# Shaping an antibody interface against a cation transport ATPase

An arginine marks one side of this site on the cation transport ATPase of Belliella baltica, offering a binder both a positive charge and a long side chain to lie against. The binder is an antibody Fv, and the target sequence may represent a single domain.

Target: MENTEAKTQVLQLTVEGMSCQEGCANGIDNLLKQQDGIIKSKTIFDTSSSEIHYDKSKISEKQIIALIEKRGFKTKIKEEQK

Starting design: VH: QVQLQQSRAELARPGASVKMSCKASGYTFTKSAIQWVKQRPGQALEWIGYIVPNKDETKNNQKFKDKATLTADKSSSTAYMQLSSLTSDDSAVYYCARTYSYIFYWGQGTTLTVSS VL: DIVLTQSPAILSVTPGDSVSLSCRASQSVDSELHWYQQRSHESPRLLITYASKLESGIPSRFSGNGSGTDFTLNINSVETEDFGMYFCQQIFTVTSTFGGGTKLEIK

Co-folded model of the target and the binder:
């Protein structure tokens, strides 16, 4: 049983509506780091993207998306290739 | 020193179209959205929309969806707004603004007068 | 959309009076609210950021307070140069919105 891998997840989003790196994109990372269960994130204005590492036992991907979209951004989950 | 230089005042007839410009300098044009705002004399500011110059991304206020078309030319660091099917309600001052760290840095405004 | 309601619409005062201008949001915007002054025929001038931070070059007679839904701009001892329009802007959402404004005019 893989006990450590089962907790940590990566959510990759496309994020529309960001107006610059310093405000919107960095603002999303600051918003997320205040939440219990967020390990790290990197939101990039130039590529309209956010990569979020989180503990699924503490926060769900729906909760993460809701936090971002409450500010008026539109998100879409990127499909992962294996 | 960030500067947004807007095009000169316009006089137009009802039913025509007009295209106004907003030339940016003092920062990297592709790193910030350009906002557009309408203000009729003595009235409140109305947000029209924004364009992100290095992305295929615009967003318009629903009120202005069929009225205003936002474009940008990265090679000249210039944003444009075209207003179509002009009526007297379109007579206003139009501002462009750069957004940086949630602060608007305003141009000087372009006055549009629509008269028959 | 977040609606900002400013009151009063018109405020008539004598120079030297102290006044408070109200901006109320339809839902919480935390402290993410800016105040502008606009004199006739000029671009908006930023006065206060984030509800309470006085911008560089703005006279100290201006101050702001509030959070959540209720915000106030204060002008202590109004001077003749202060007459004009004042409006608030929320920057909580990407579709930032403006209040309808308060006209400060001479009595």
């Amino acid at each position: 049983m893989e006990n450590t891998e089962a907790k940590t997840q990566v959510l990759q989003l496309t994020v529309e509506g960001m107006s610059c790196q310093e405000g919107c994109a960095n603002g999303i990372d600051n918003l997320l780091k205040q939440q219990d269960g967020i390990i790290k994130s990197k939101t990039i204005f130039d590529t309209s993207s956010s990569e979020i590492h989180y503990d699924k036992s503490k926060i769900s991907e729906k909760q993460i998306i809701a936090l971002i979209e409450k500010r008026g951004f539109k998100t879409k989950i990127k499909e992962e290739q294996k | 020193q960030v500067q947004l230089q807007q095009s000169r005042a316009e006089l137009a007839r009802p039913g025509a179209s007009v295209k106004m410009s907003c030339k940016a300098s003092g920062y990297t044009f592709t790193k910030s959205a350009i906002q557009w705002v309408k203000q009729r004399p003595g009235q409140a500011l109305e947000w029209i929309g924004y364009i992100v110059p290095n992305k295929d991304e615009t967003k318009n206020n629903q009120k202005f969806k069929d009225k205003a078309t936002l474009t940008a030319d990265k090679s000249s660091s210039t944003a444009y707004m075209q207003l179509s099917s002009l009526t007297s309600d379109d007579s206003a001052v139009y501002y462009c603004a750069r957004t940086y760290s949630y602060i608007f840095y305003w141009g000087q405004g372009t006055t549009l007068t629509v008269s028959s | 959309d977040i609606v900002l309601t400013q009151s009063p619409a018109i405020l008539s005062v004598t120079p030297g009076d102290s006044v408070s201008l109200s901006c109320r949001a339809s839902q919480s915007v935390d402290s993410e609210l800016h105040w502008y002054q606009q004199r006739s025929h000029e671009s908006p001038r930023l006065l206060i950021t984030y509800a309470s931070k006085l911008e560089s070059g703005i006279p100290s007679r201006f101050s702001g307070n509030g959070s959540g839904t209720d915000f106030t701009l204060n002008i202590n001892s109004v001077e003749t140069e202060d007459f004009g329009m004042y409006f608030c802007q929320q920057i909580f959402t990407v579709t930032s919105t403006f209040g309808g404004g308060t006209k400060l005019e001479i009595k």

All structures, and every rise or fall in binding, are computed predictions that no measurement has checked. Numbering is sequential along each chain. Binder residues carry VH or VL, and all others belong to the target.

At the start, that arginine, R71, forms salt bridges with VL D30 and VL E32, while VL F92, VL T93 and VL V94 gather around it. VH covers the stretch from G17 to C24 and a patch around F45 and D46. Each trial is made on, and compared with, the working design, meaning the best so far.

## Around target F45, S19 and R71

Q: What is the expected binding outcome of VH Y50F/K55Q/Y102T?

A: Probably diminished binding. VH K55 lies against F45 and D46 and hydrogen bonds to S48 and the F45 backbone. VH Y102 covers G23 and C24, and VH Y50 grazes G17. The variant cannot be placed reliably, but shorter side chains at VH 55 and 102 may fall short of their partners.

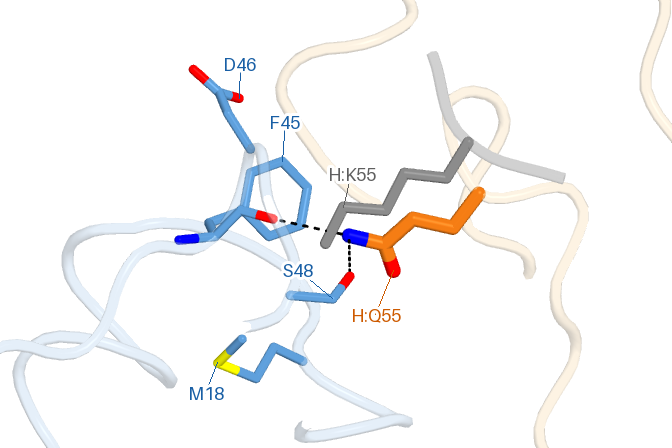
VH K55Q beside target F45, D46 and S48, with the old side chain gray, the new one orange and target residues blue. Each close-up shows one of several predicted models, with close polar atoms joined by dashes; a bond that most other predictions lack is treated as absent in the text.

Q: Is the interaction likely to be reinforced by VH S32R with VL F92L?

A: No, likely undermined. VH S32 sits at the edge of S19 and C20, and VL F92 rests on R71. The new geometry is uncertain. Arginine may crowd the target loop, or leucine may be a poor substitute for a flat ring.

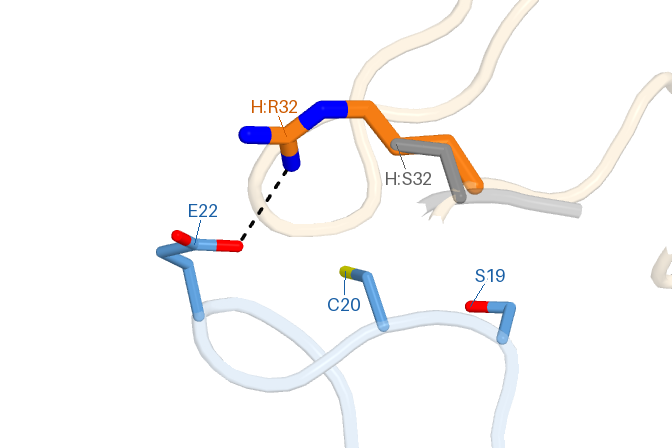
VH S32R near target S19, C20 and E22.

Q: What verdict would you give VH K31L/T99H with VL D30W?

A: Unfavourable; predicted binding goes down. The mutations remove the charges that pair VH K31 with D46 and VL D30 with R71, and enlarge VH T99 where it meets S19. Lost salt bridges are a plausible cause, though no dependable structure emerges.

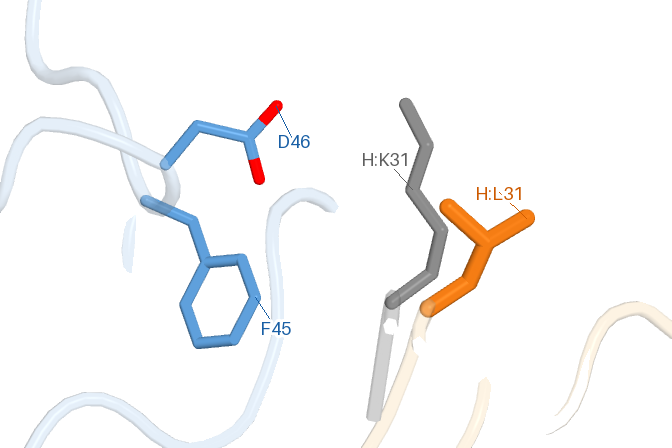
VH K31L beside target F45 and D46.

Q: True or false: VH Y102E with VL F92L makes a weaker binder.

A: True, it is predicted to become weaker. Both mutations remove aromatic rings, one from G23 and C24, the other from R71. Where the replacements settle is unclear, and neither can be blamed alone.

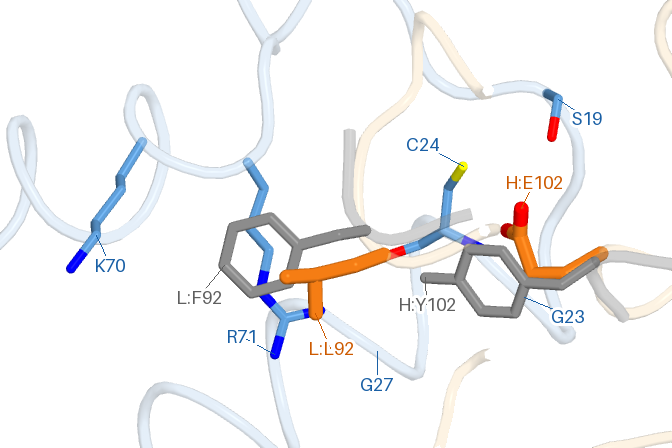
VH Y102E and VL F92L with target G23, C24, K70 and R71.

## The target backbone at G17, S19 and K70

Q: Does VH S32N/E57Y with VL T93R impair binding?

A: No, it greatly improves predicted binding, and this becomes the working design. VL R93 keeps the contact with R71 and adds a hydrogen bond to the K70 backbone, near a helix end where carbonyls can welcome an arginine. VH Y57 lies against E16 and G17, replacing a glutamate that may have been repelled by E16.

The hydrogen bond from VH E57 to the G17 backbone goes, but VH Y50 now makes one. VH N32 only skims S19, C20 and E22, and VH K55 stops leaning on D46. The gain belongs to the mutations as a set.

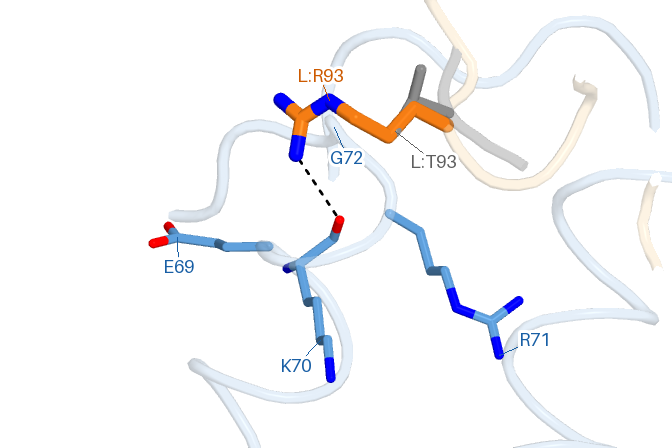
VL T93R among target E69, K70, R71 and G72.

Q: What's the binding verdict on VH Y50W with VL F92I?

A: Unfavourable: much weaker predicted binding. Tryptophan is bulkier than VH Y50 and lacks its hydroxyl for bonding to the G17 backbone. Isoleucine removes the VL F92 ring from K70 and R71. Either could matter, as the model finds no convincing arrangement.

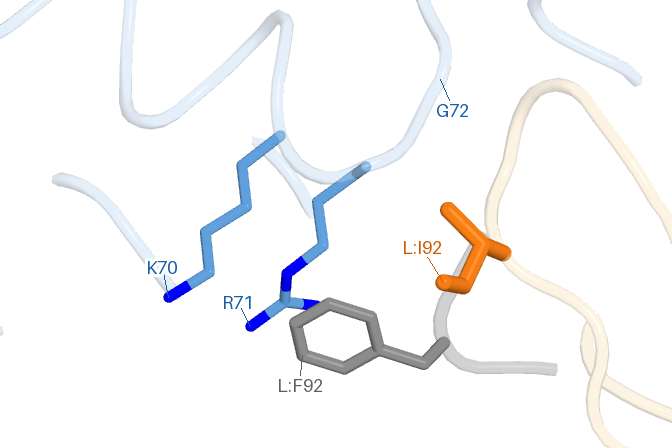
VL F92I, laid onto the earlier design's pose, near target K70, R71 and G72.

Q: What is the expected binding outcome of VH A33T/S101R?

A: Probably diminished binding. VH T33 keeps alanine's backbone-to-backbone hydrogen bond with S19 and adds another bond to that backbone. VH R101 reaches E22, which serine only brushed, and VH Y50 settles against G17. These added contacts do not explain the decline.

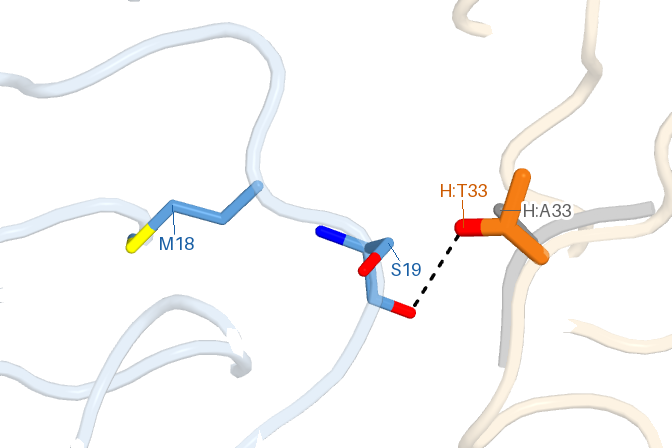
VH A33T beside target M18 and S19.

Q: Is the interaction likely to be reinforced by VH Y50T/Y102R?

A: No, likely undermined. VH T50 loses the G17 hydrogen bond, presumably for lack of reach. VH R102 still touches G23 but gives up the bond to its backbone and the contact with C24. It also brings a positive charge close to R71, which may repel it.

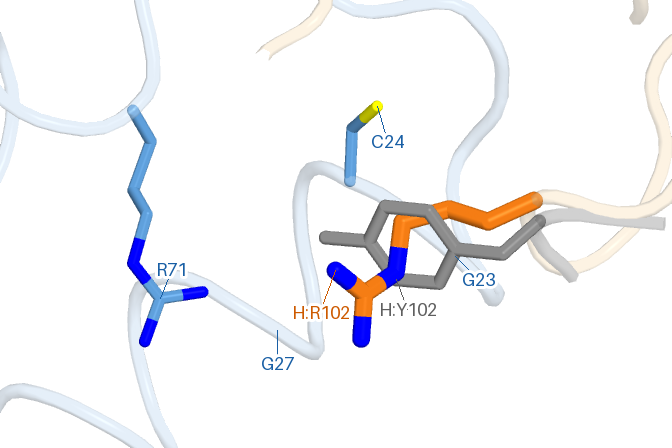
VH Y102R with target G23, C24 and R71.

## Around the target acids E16, E22 and D46

Q: What verdict would you give VH K31L/S101R with VL D30Y?

A: Unfavourable; modelled binding goes down. The salt bridges from VH K31 to D46 and from VL D30 to R71 give way to glancing contacts. VH R101 again meets E22, but apparently cannot make up the difference.

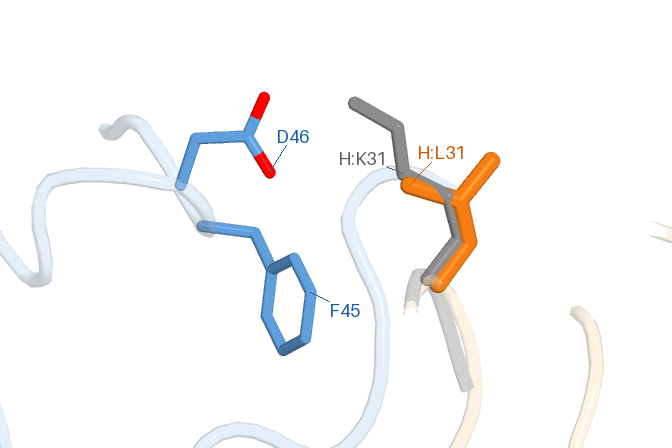
VH K31L next to target F45 and D46.

Q: True or false: VH Y50H/Y57L makes a weaker binder.

A: True, it is predicted to become far weaker. Both tyrosines engage G17, VH Y50 through a hydrogen bond and VH Y57 by lying across it and E16. The variant has no trustworthy pose, but smaller residues may cover this glycine's exposed backbone poorly.

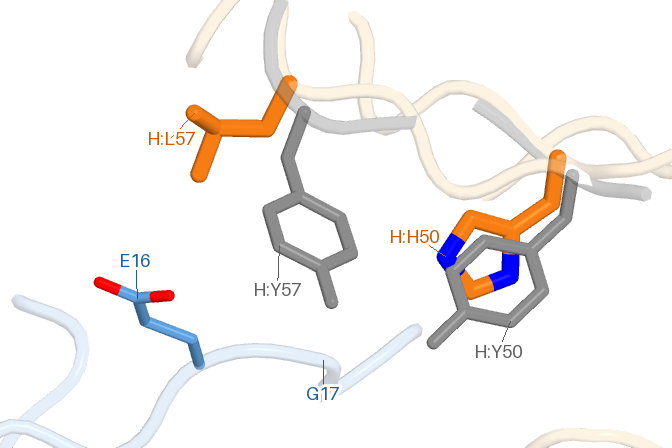
VH Y50H/Y57L beside target E16 and G17.

Q: Does VH A33M/N54F/Y100R impair binding?

A: Yes, predicted binding is severely impaired. VH A33 fits closely against S19, VH Y100 leans on E22, and VH N54 hardly reaches F45 and D46. The new contacts are unresolved. Methionine may overfill the space beside S19, though either accompanying mutation could also be responsible.

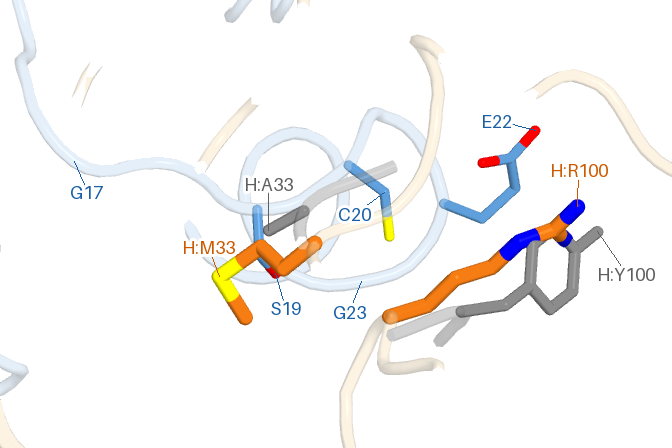
VH A33M/Y100R, laid onto the earlier design's pose, near target S19, C20 and E22.

Q: What's the binding verdict on VH K31R/Y57K/S101L?

A: Unfavourable: much weaker binding is expected. Arginine could in principle preserve the VH K31 salt bridge to D46. However, lysine removes the VH Y57 ring from E16 and G17, and leucine replaces VH S101 with a greasy group near E22. Without a settled pose, these remain possible causes only.

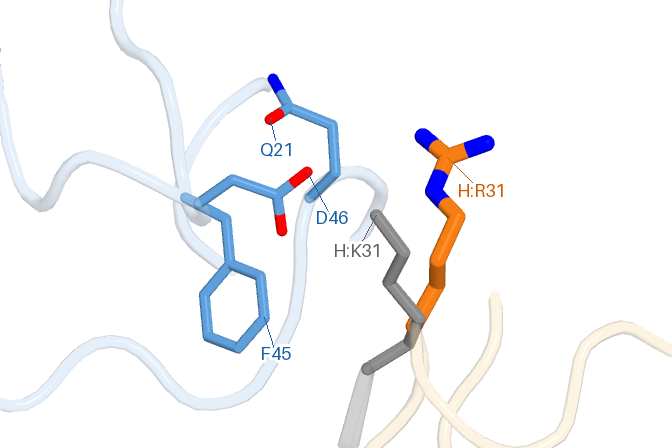
VH K31R with target Q21, F45 and D46.

Q: What is the expected binding outcome of VH T30S/K55P with VL D30T?

A: Probably greatly diminished binding. VH T30 only grazes F45, whereas VH K55 lies along it and bonds to its backbone. Proline cannot donate that hydrogen bond and may bend the loop, while VL T30 lacks the charge to pair with R71. The modelled complex is too uncertain to confirm this.

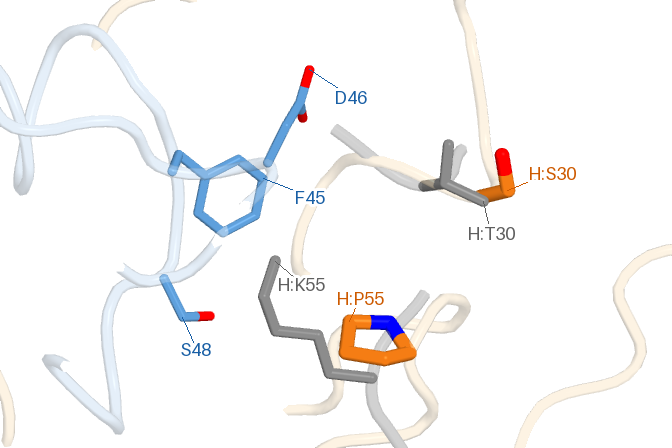
VH T30S/K55P near target F45, D46 and S48.

Q: Is the interaction likely to be reinforced by VH N32Y/Y57V with VL D30S?

A: No, likely undermined. VH Y32 gains contact with C20 and a hydrogen bond to E22, but VH V57 lets go of E16 and G17, and VL S30 loses the R71 salt bridge. VH T99 also leaves S19, and VH Y102 loses its bond to G23. The losses seem to outweigh the local gain.

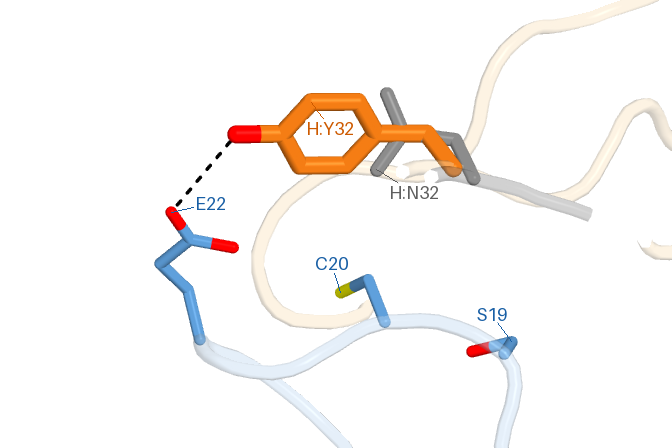
VH N32Y beside target S19, C20 and E22.

Q: What verdict would you give VH S101K with VL E32H?

A: Favourable; predicted binding goes up, and both mutations join the working design. VH K101 rests against E22, where serine made little contact. Opposite charges may help, although no salt bridge is modelled. VL E32 has only a faint contact with R71 by this stage, and histidine keeps it.

Arginine at VH 101 also reached E22, yet those variants fared worse. Their other mutations may be why, and no trial isolates the lysine.

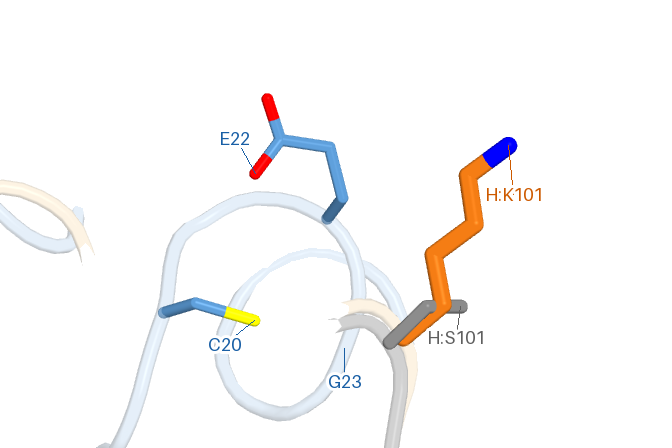
VH S101K near target C20, E22 and G23.

## Target F45, G23 and the turn after R71

Q: True or false: VH K55H with VL V94G makes a weaker binder.

A: True, and the predicted loss is large. VH K55 here hydrogen bonds to S48 and the backbones of F45 and D46, a network histidine is unlikely to match. VL V94 bonds backbone to backbone with R71 and nestles against G72 and F73. Glycine removes that side chain and may loosen the loop, though the variant's placement is unreliable.

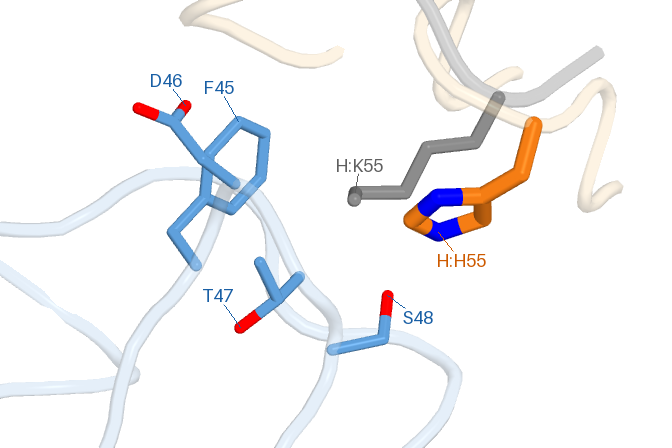
VH K55H among target F45, D46, T47 and S48.

Q: Does VH N54G/Y102N impair binding?

A: No, it improves predicted binding, and both mutations are carried forward. VH G54 gives up faint contacts with F45 and D46. VH N102 keeps G23 but loses C24, and the tyrosine's hydrogen bond to G23 is already absent before this trial. The contacts do not explain the gain, though glycine might ease a turn in its loop.

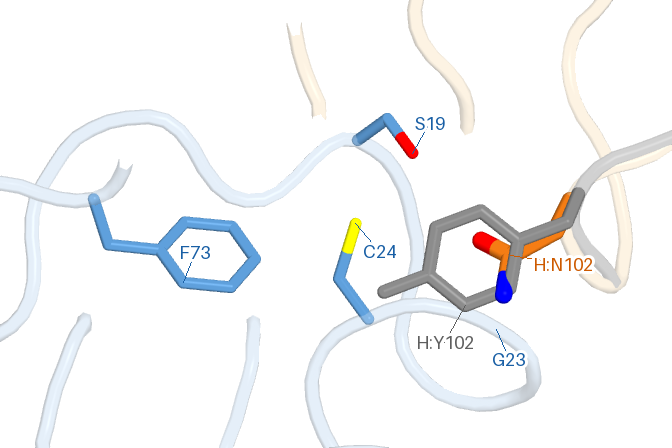
VH Y102N with target S19, G23, C24 and F73.

Q: What's the binding verdict on VH Y50N with VL F92Y?

A: Unfavourable: weaker predicted binding. VL Y92 lies against K70 and R71 just as phenylalanine does, while VH N50 loses the G17 hydrogen bond and only brushes S19. That lost bond is the likelier cause.

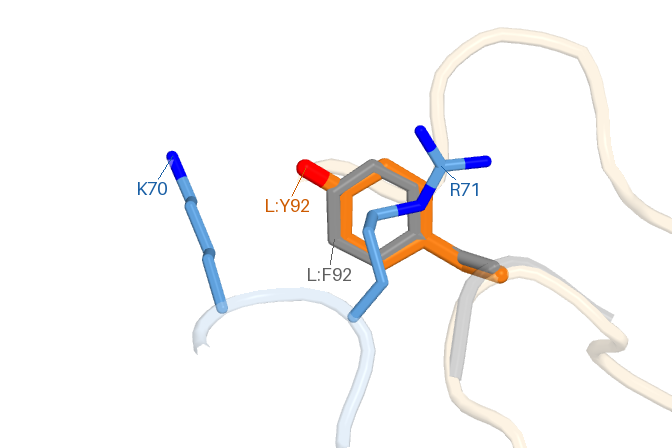
VL F92Y beside target K70 and R71.

## The whole interface

The best design overall carries VH S32N/N54G/E57Y/S101K/Y102N and VL E32H/T93R. It is predicted to bind far better than the starting design, and its interface is modelled with confidence.

Final design: VH: QVQLQQSRAELARPGASVKMSCKASGYTFTKNAIQWVKQRPGQALEWIGYIVPGKDYTKNNQKFKDKATLTADKSSSTAYMQLSSLTSDDSAVYYCARTYKNIFYWGQGTTLTVSS VL: DIVLTQSPAILSVTPGDSVSLSCRASQSVDSHLHWYQQRSHESPRLLITYASKLESGIPSRFSGNGSGTDFTLNINSVETEDFGMYFCQQIFRVTSTFGGGTKLEIK

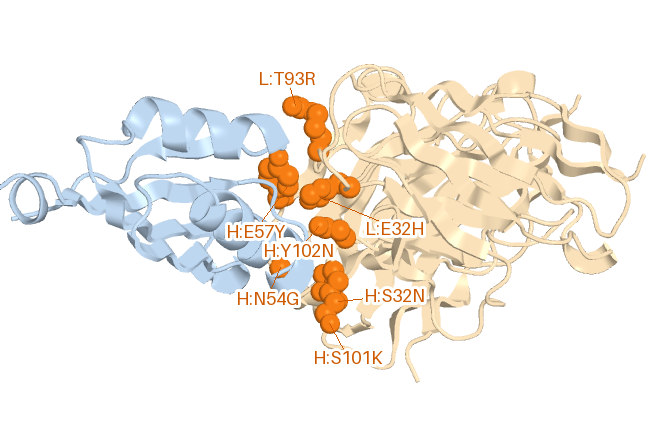
The final complex, with the target pale blue, the binder pale orange and side chains that differ from the start as orange spheres.

Because mutations were tried in groups, what this target wants at each position is an inference. Around R71, the predictions favour an acid at VL 30 for the salt bridge, an aromatic ring at VL 92, an arginine at VL 93 to reach the K70 backbone, and a valine at VL 94 against G72 and F73.

Along the G17 to G23 stretch, they favour tyrosines at VH 50 and 57, with compact VH A33 and VH T99 beside S19. E22 is met by VH Y100 and a lysine at VH 101. VH 102 need not be aromatic: neutral asparagine serves, although variants with threonine, glutamate or arginine there fare worse. At the F45 patch, the favoured set is VH K31 to pair with D46, VH V52 against the ring, and VH K55 as a long hydrogen bond donor, with glycine accepted at VH 54.

The predictions argue against replacing VH Y50 or VH K55, removing the charges at VH 31 and VL 30, enlarging VH A33, or trading the rings at VH 57 and VL 92 for aliphatic side chains. They favour keeping these anchors over adding contacts, since a variant can touch more of the target and still be predicted to bind less well.